Client: What is the target?

Consultant: It is the transcriptional repressor DicA from Planctomycetota, possibly just one domain. The site covers a long helix and a separate patch of shorter helices and loops.

Client: The target sequence is: MPNIQQILKEEISRLARKEIKAQMSGTVKQVALYRKEIVALKREVAGLQRQIASLEKSNKRMSTAKVETAADGQAAMKGISGKRIASKRKALEISAADFAKLVGASMQSVYFWEQGRTKPRNAQLVKLHEIMGIGKREANRRLEEIG

The starting binder, an 89-residue, three-helix miniprotein, is: GRVSERERERERERERKMIQEDLDALEEEFASLERSFDEGSESKLDIAKKALSYFNIVAIIAESADEENLKRAAKMLKDLKDFIKKVLQ

Predicted structure:
Amino acid sequence: MPNIQQILKEEISRLARKEIKAQMSGTVKQVALYRKEIVALKREVAGLQRQIASLEKSNKRMSTAKVETAADGQAAMKGISGKRIASKRKALEISAADFAKLVGASMQSVYFWEQGRTKPRNAQLVKLHEIMGIGKREANRRLEEIG
Amino acid sequence: GRVSERERERERERERKMIQEDLDALEEEFASLERSFDEGSESKLDIAKKALSYFNIVAIIAESADEENLKRAAKMLKDLKDFIKKVLQ
Repeated sequence: MPNIQQILKEEISRLARKEIKAQMSGTVKQVALYRKEIVALKREVAGLQRQIASLEKSNKRMSTAKVETAADGQAAMKGISGKRIASKRKALEISAADFAKLVGASMQSVYFWEQGRTKPRNAQLVKLHEIMGIGKREANRRLEEIG
Repeated sequence: GRVSERERERERERERKMIQEDLDALEEEFASLERSFDEGSESKLDIAKKALSYFNIVAIIAESADEENLKRAAKMLKDLKDFIKKVLQ
């Protein structure tokens, strides 16, 4: 027959497990609320983005002339997929900020490349191909030199 | 399985840390951009474009963030949105 102390230990354990489960449910709800808030913020900013694009377009009409066909015409160098860039950065175990330093690009470029929103230009592809060939120790050594 | 729960937890911890480093860098960039706005040292259009870019990056980071980093990201997104509105005013 279990004694009173053993019964109390079992009940304390049961109550503790019940409380942990309740706290985990609260965390899931809180995450859902943040994600809903972020969706709403994205919608607000989409309107602001259209304003910015309109202002930028208006300014460019004054100074427009030439432009960019040359960037597309230089597609002879093999591109690197966003997934391959993300996989390499994960293998190096560094942040996008640090990866950007190695490539000589902005953190924005690294995130947009990984998402497939933009493609690296030929000058950046040269550095990216070089970085594809280095390991974690060499990457960290270079980052310390940059500072 | 082939990969232990400890190894999966170590991987999640490394990803969490890398996200924290990116958020730290973005907070510094945002603070610098706010100073540029207050000083009038940069055009409002350029400031708004940079702030929009930071917003988009934080939104991407939020897609894979855990609760702690997600809370940070949500706050940064709100502050960036308010800042863009202020700059475009």

Consultant: All the structures and binding outcomes we discuss come from computation, not measurement. Each design is compared with the parent, the best one so far.

Client: What happens with p.Glu63Lys and p.Leu88Phe in the binder?

Consultant: Predicted binding is about the same, so the parent stays. On binder helix 3, Phe88 keeps the target's Ile52 but trades Leu48 and Gln51 for Leu55, plausibly an even hydrophobic exchange. Position 63, on helix 2, remains peripheral.

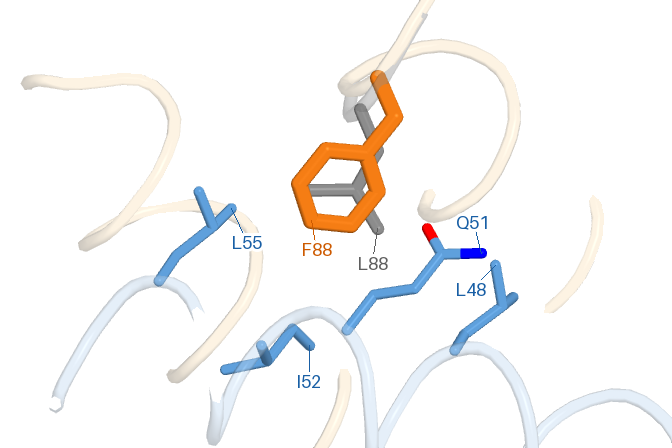
p.Leu88Phe beside target Leu48, Gln51, Ile52 and Leu55, with the old side chain gray, the new orange and target residues blue. Here and below, any dashes link polar atoms that lie close in one sampled model; the text counts only contacts that most of the models share.

Client: And p.Glu21Ser with p.Ile57Met?

Consultant: The predicted effect is neutral, and neither is kept. Ser21, on helix 1, removes a negative charge near the target's Asp98. Met57, on helix 2, adds target Met107 to isoleucine's contacts with Gln108 and Tyr111. Both look helpful, so the contacts leave this result unexplained.

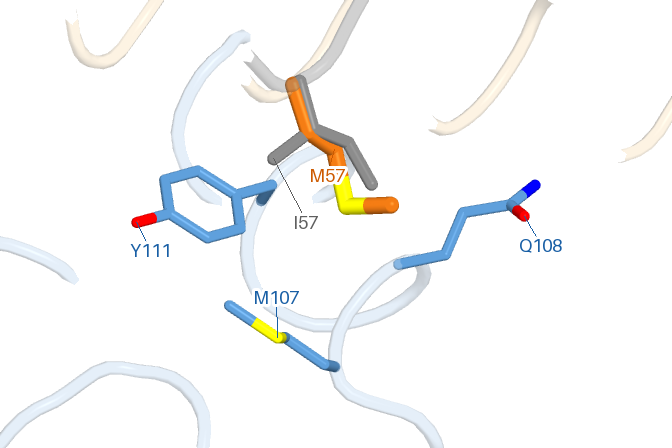
p.Ile57Met with target Met107, Gln108 and Tyr111.

Client: What about p.Arg14Gln and p.Glu21Asn?

Consultant: Predicted affinity holds level, leaving the parent in place. On helix 1, Gln14 still touches the target's Glu93 but loses arginine's salt bridge, while Asn21 removes the like charge near Asp98. These may cancel, or both may matter little.

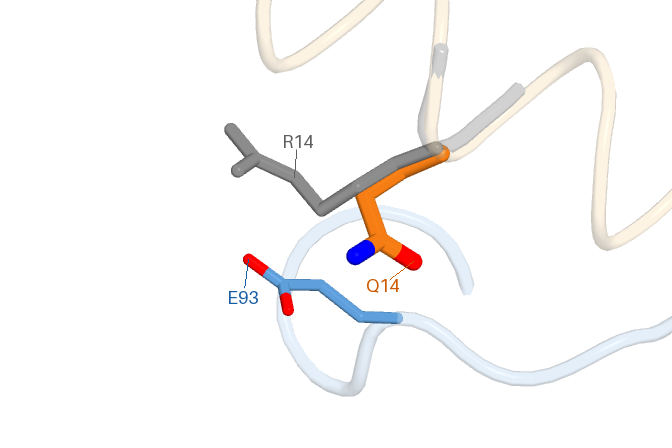
p.Arg14Gln with target Glu93.

Client: How do p.Ser53Asp and p.Ile84Met fare?

Consultant: Predicted binding is stronger, and this becomes the parent. On helix 2, Asp53 exchanges serine's hydrogen bond to target Gln108 for contact with Phe112. On helix 3, flexible Met84 reaches target Val45 as well as Leu48. Binder Tyr54 also meets Gln108 and Ile57 meets Phe112, although Glu15 loses its salt bridge to target Lys90. Broader packing may explain the gain, but neither change is isolated.

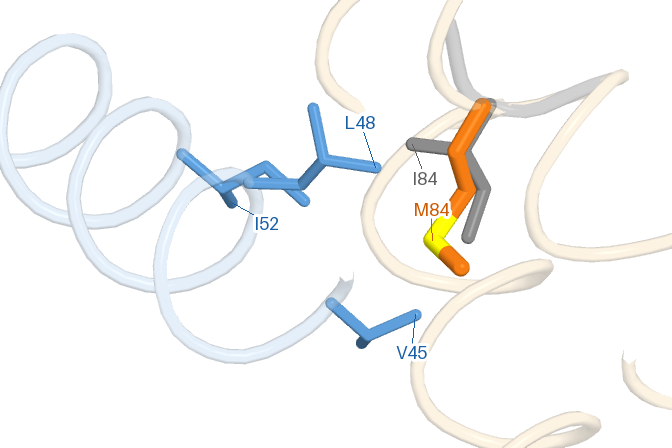
p.Ile84Met with target Val45, Leu48 and Ile52.

Client: What of p.Glu29Arg, p.Ala62Lys and p.Leu88Val?

Consultant: Predicted affinity decreases sharply, so all are dropped. Lys62, on helix 2, touches target Ile38 but brings positive charge near Arg35 and Lys42 and loses alanine's backbone hydrogen bond to Arg35. Shorter Val88 only grazes target Leu48, Gln51 and Ile52, while Arg29, on helix 1, stays marginal. Repulsion and lost packing are both plausible causes.

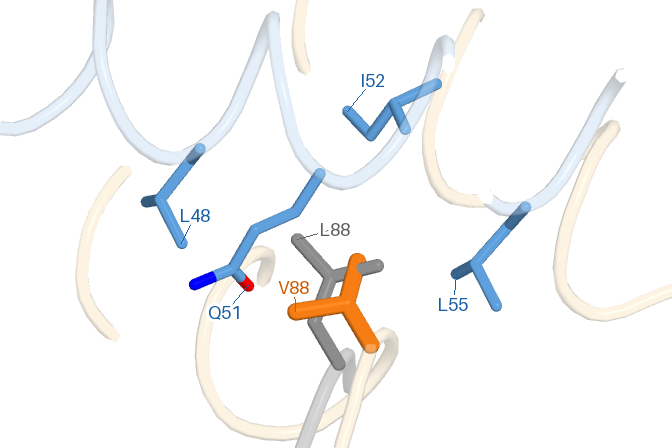
p.Leu88Val with target Leu48, Gln51, Ile52 and Leu55.

Client: How about p.Ala25Asp with p.Glu67Ala?

Consultant: The predicted effect is negative, and the parent stands. On helix 1, position 25 shifts from target Met107 to Ala97, putting a charge against a nonpolar surface. On helix 3, Ala67 hardly reaches target Val31, which glutamate rested against. Either could be costly.

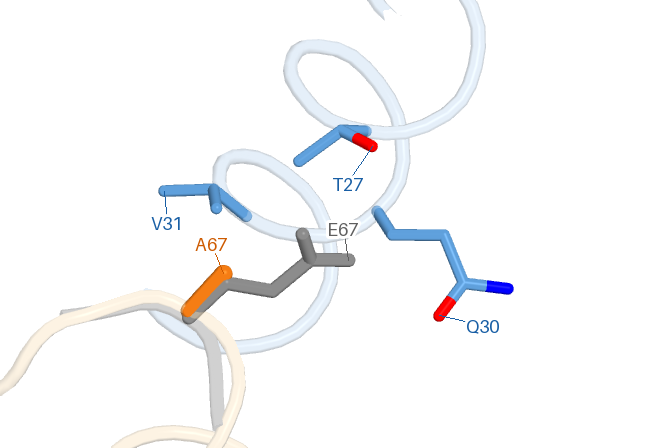
p.Glu67Ala with target Thr27, Gln30 and Val31.

Client: What comes of p.Asn56Asp and p.Glu63Asp?

Consultant: Predicted affinity increases, and both helix 2 changes carry forward. Asp56 keeps asparagine's contact with target Phe112 and adds a salt bridge to Arg117. Asp63, like the glutamate, only brushes Arg35 and Lys42. The new charge pair is the likelier explanation, though the changes come together.

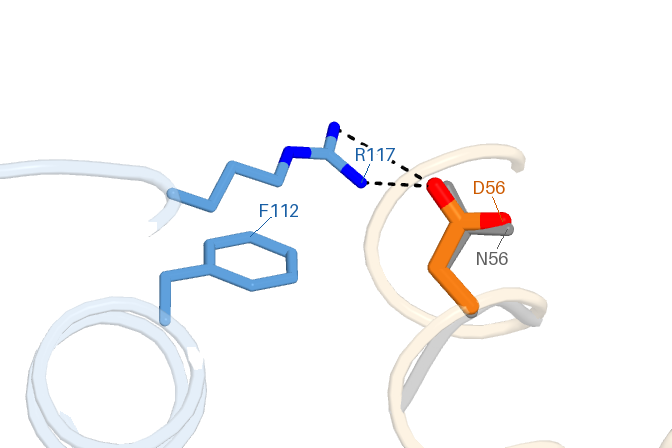
p.Asn56Asp with target Phe112 and Arg117.

Client: And p.Met18Ile, p.Asp38Glu and p.Ile57Val?

Consultant: The predicted effect is positive, making this the parent. Ile18, on helix 1, lies along the same target loop as methionine, Glu93 to Ser95. Val57 retains target Gln108, Tyr111 and Phe112, and position 38, on helix 1, makes no lasting contact either way. Binder Glu15 regains Lys90, and Asp22 replaces Glu21 against target Ser95. Compact side chains may seat better, but the contacts single out no cause.

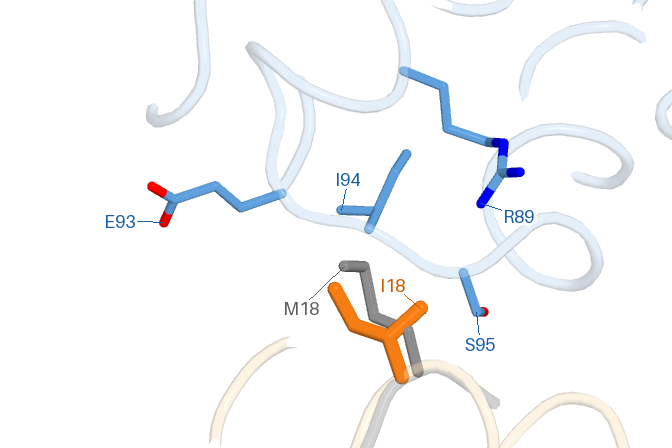
p.Met18Ile with target Arg89, Glu93, Ile94 and Ser95.

Client: What do p.Asp46Glu and p.Ile61Leu do?

Consultant: They leave predicted binding much the same and are set aside. On helix 2, position 46 stays clear of the target, and Leu61 meets target Tyr111 as isoleucine does, suggesting either hydrophobic shape serves. Binder Glu15 loses Lys90 and Ile18 loses Glu93 without evident cost.

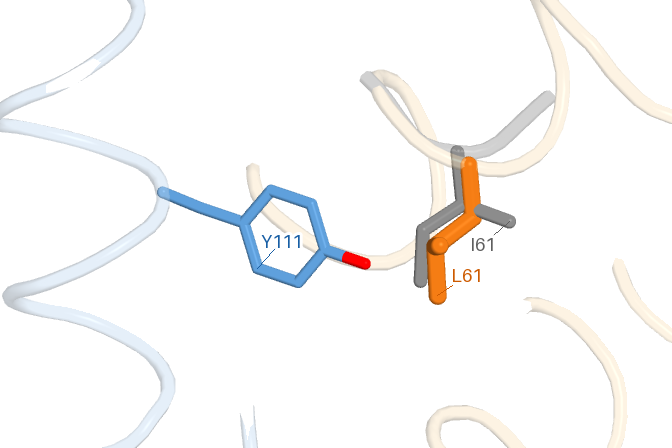
p.Ile61Leu with target Tyr111.

Client: What about p.Arg14Lys with p.Ala62Glu?

Consultant: Predicted affinity is essentially unchanged, so neither is adopted. Lys14 preserves the salt bridge to target Glu93 with less packing. Glu62 keeps the backbone hydrogen bond to target Arg35, touches Ile38 and forms salt bridges with Arg35 and Lys42. Exposed charge pairs may only repay the cost of displacing water.

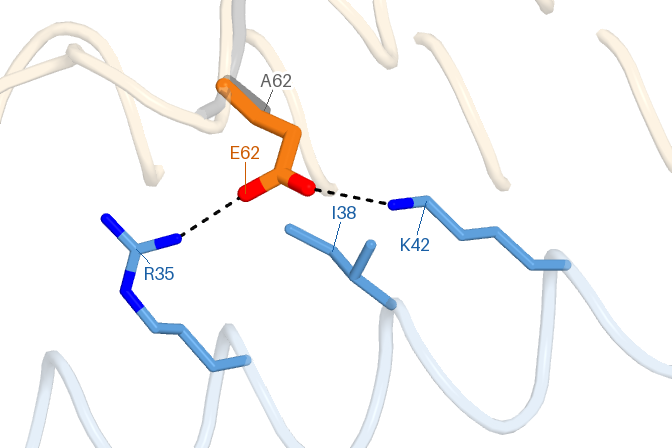
p.Ala62Glu with target Arg35, Ile38 and Lys42.

Client: How do p.Val57Ile, p.Ala62Met and p.Ala74Ile turn out?

Consultant: Predicted binding is weaker, and the parent remains. Ile57 has the same partners as valine. Met62 touches target Ile38 but forfeits the backbone bond to Arg35. On helix 3, Ile74 extends from Ile38 to Tyr34 and Glu37. Some packing appears elsewhere, yet binder Leu70 loses target Val31 and Arg35, so the extra bulk may displace the helix.

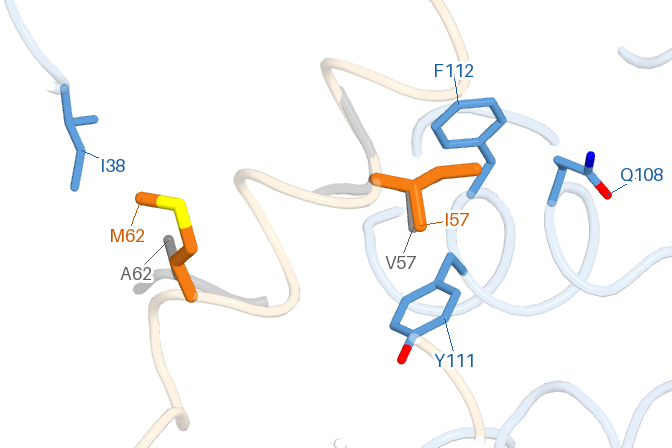
p.Val57Ile and p.Ala62Met with target Ile38, Gln108, Tyr111 and Phe112.

Client: And p.Asp56His, p.Val57Ile and p.Asp63Glu?

Consultant: Predicted affinity decreases, so these are discarded. His56 replaces the salt bridge to target Arg117 with hydrogen bonds to Arg117 and Gln49. Ile57 keeps valine's contacts, Glu63 stays peripheral, and binder Ile60 loses target Phe112. Ile57 features in this setback and the previous one, which hints at a preference for valine without isolating it.

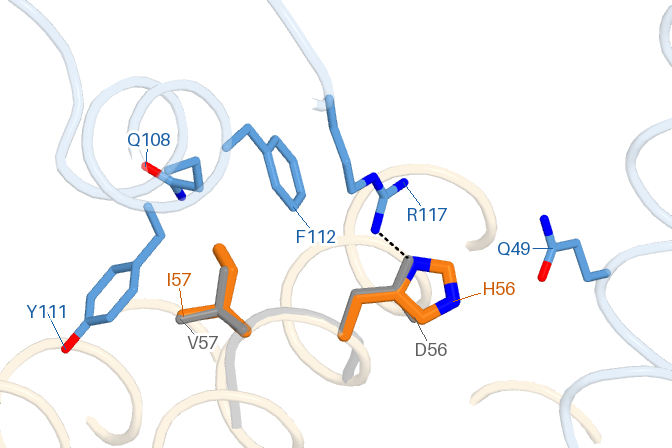
p.Val57Ile and p.Asp56His with target Gln49, Gln108, Tyr111, Phe112 and Arg117.

Client: What happens with p.Glu15Gly and p.Leu52Met?

Consultant: The predicted effect is negligible, and the parent is retained. Gly15, on helix 1, gives up the salt bridge to target Lys90. Met52, on helix 2, adds target Val45 and Leu48 to leucine's Gln49 and Ile52, and binder Ala65 gains a backbone bond to Arg35. The salt bridge may be dispensable, or these gains may offset it.

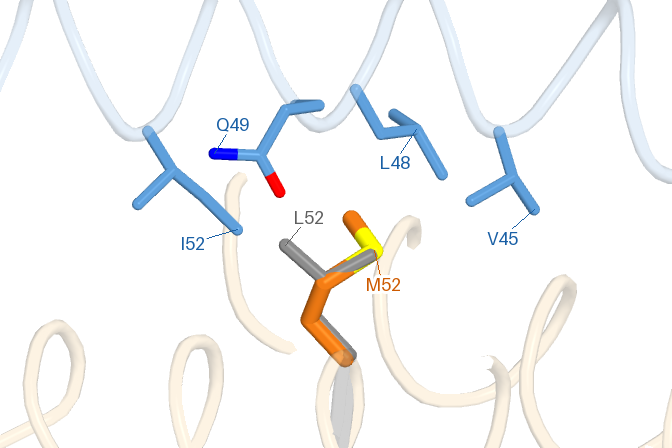
p.Leu52Met with target Val45, Leu48, Gln49 and Ile52.

Client: What of p.Leu45Met, p.Ala48Phe and p.Val57Phe?

Consultant: Predicted binding is far weaker, and none is kept. All sit on helix 2. Met45 swaps target Leu55 for Ile52, and Phe48 adds target Leu48 to alanine's Ile52. Phe57 gains Met107 but loses Gln108 and Phe112. Binder Asp22 loses packing against Tyr111, Glu29 its hydrogen bond to Gln108, and Glu15 its salt bridge. The rings may be too bulky here.

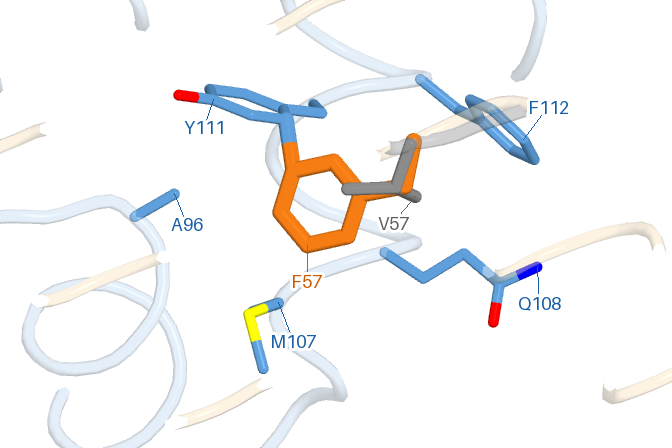
p.Val57Phe with target Ala96, Met107, Gln108, Tyr111 and Phe112.

Client: How about p.Ala62Ser and p.Glu67Lys?

Consultant: Predicted affinity stays about level, as the parent stays in place. Ser62 preserves the backbone bond to target Arg35. Lys67 keeps target Thr27 and Val31 and adds a hydrogen bond to Gln30, while binder Glu15 loses Lys90. Given the earlier alanine, length may matter more than charge at 67.

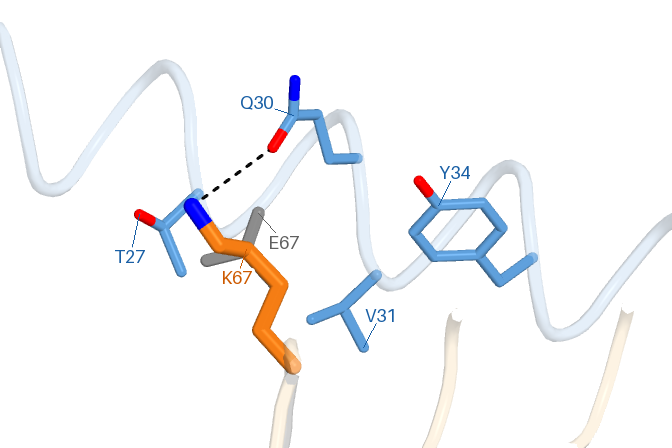
p.Glu67Lys with target Thr27, Gln30, Val31 and Tyr34.

Client: And p.Ala25Phe with p.Asp56Gln?

Consultant: The predicted effect is neutral, so neither carries forward. Phe25 covers target Ala97 as well as Met107, though binder Asp22 loses Met107 and Glu29 loses Gln108. Gln56 keeps target Phe112 and hydrogen-bonds to Arg117 in place of the salt bridge. Either that charge pair is not essential, or added packing compensates.

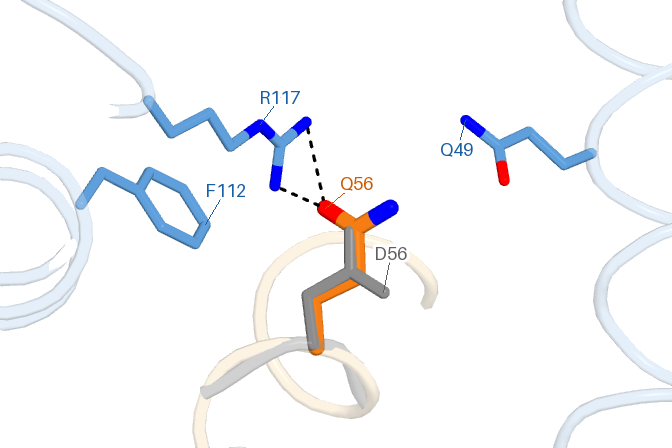
p.Asp56Gln with target Gln49, Phe112 and Arg117.

Client: What comes of p.Ile61Leu and p.Lys78Arg?

Consultant: Predicted binding is comparable, and the parent holds. Leu61 again meets target Tyr111, and again binder Glu15 loses Lys90 and Ile18 loses Glu93. On helix 3, Arg78 keeps lysine's contact with target Leu41 and adds a salt bridge to Glu37, apparently for little benefit.

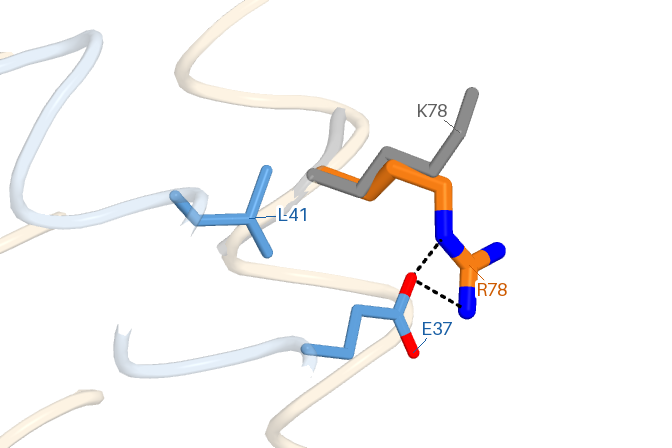
p.Lys78Arg with target Glu37 and Leu41.

Client: What about p.Glu11Asp and p.Arg14His?

Consultant: Predicted affinity hardly moves, so neither is taken up. On helix 1, shorter Asp11 loses a glancing contact with target Lys90. His14 trades the Glu93 salt bridge for a hydrogen bond to that residue's backbone, and binder Ala65's backbone bonds to Arg35. Position 14 seems tolerant of varied polar side chains.

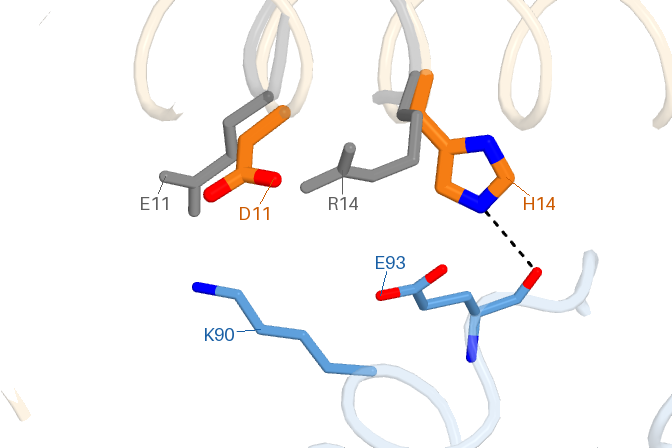
p.Arg14His and p.Glu11Asp with target Lys90 and Glu93.

Client: Which design is best overall?

Consultant: The one combining p.Met18Ile, p.Asp38Glu, p.Ser53Asp, p.Asn56Asp, p.Ile57Val, p.Glu63Asp and p.Ile84Met. Its predicted binding is far stronger than the starting binder's, with a confidently modelled interface.

Its sequence is: GRVSERERERERERERKIIQEDLDALEEEFASLERSFEEGSESKLDIAKKALDYFDVVAIIADSADEENLKRAAKMLKDLKDFMKKVLQ

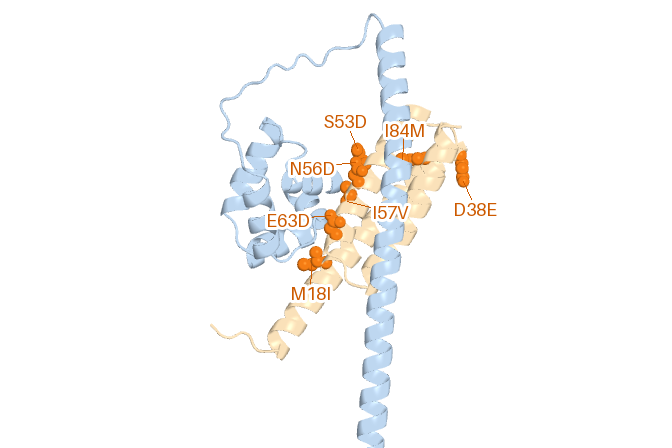
The final complex, with the target pale blue, the binder pale orange and side chains that differ from the start as orange spheres.

Client: So what does this target want from a binder?

Consultant: The predictions favor hydrophobic coverage of both surfaces. Along the target's long helix, from Val31 to Leu55, that comes from binder Leu45, Leu52, Phe55, Leu70, Leu77, Met84 and a large side chain at 88, with alanines at 48 and 74. Around target Met107, Tyr111 and Phe112, they favor compact Val57, aliphatic residues at 26, 60 and 61, and a nonpolar one at 25. Binder Ile18 covers the Glu93 loop.

Among polar contacts, binder Asp22, never varied, hydrogen-bonds to target Tyr111 and the backbone of Ala96 and Ala97. Asp56 suits target Arg117, and position 62 accepts alanine, serine or glutamate, which all keep the backbone bond to Arg35. Extra salt bridges elsewhere bring little predicted gain.

Since the changes come in groups, the cautions are inferences. The predictions disfavor lysine or methionine at 62, aspartate at 25, short side chains at 67 and 88, and added bulk at 48 and 74 or an aromatic ring at 57.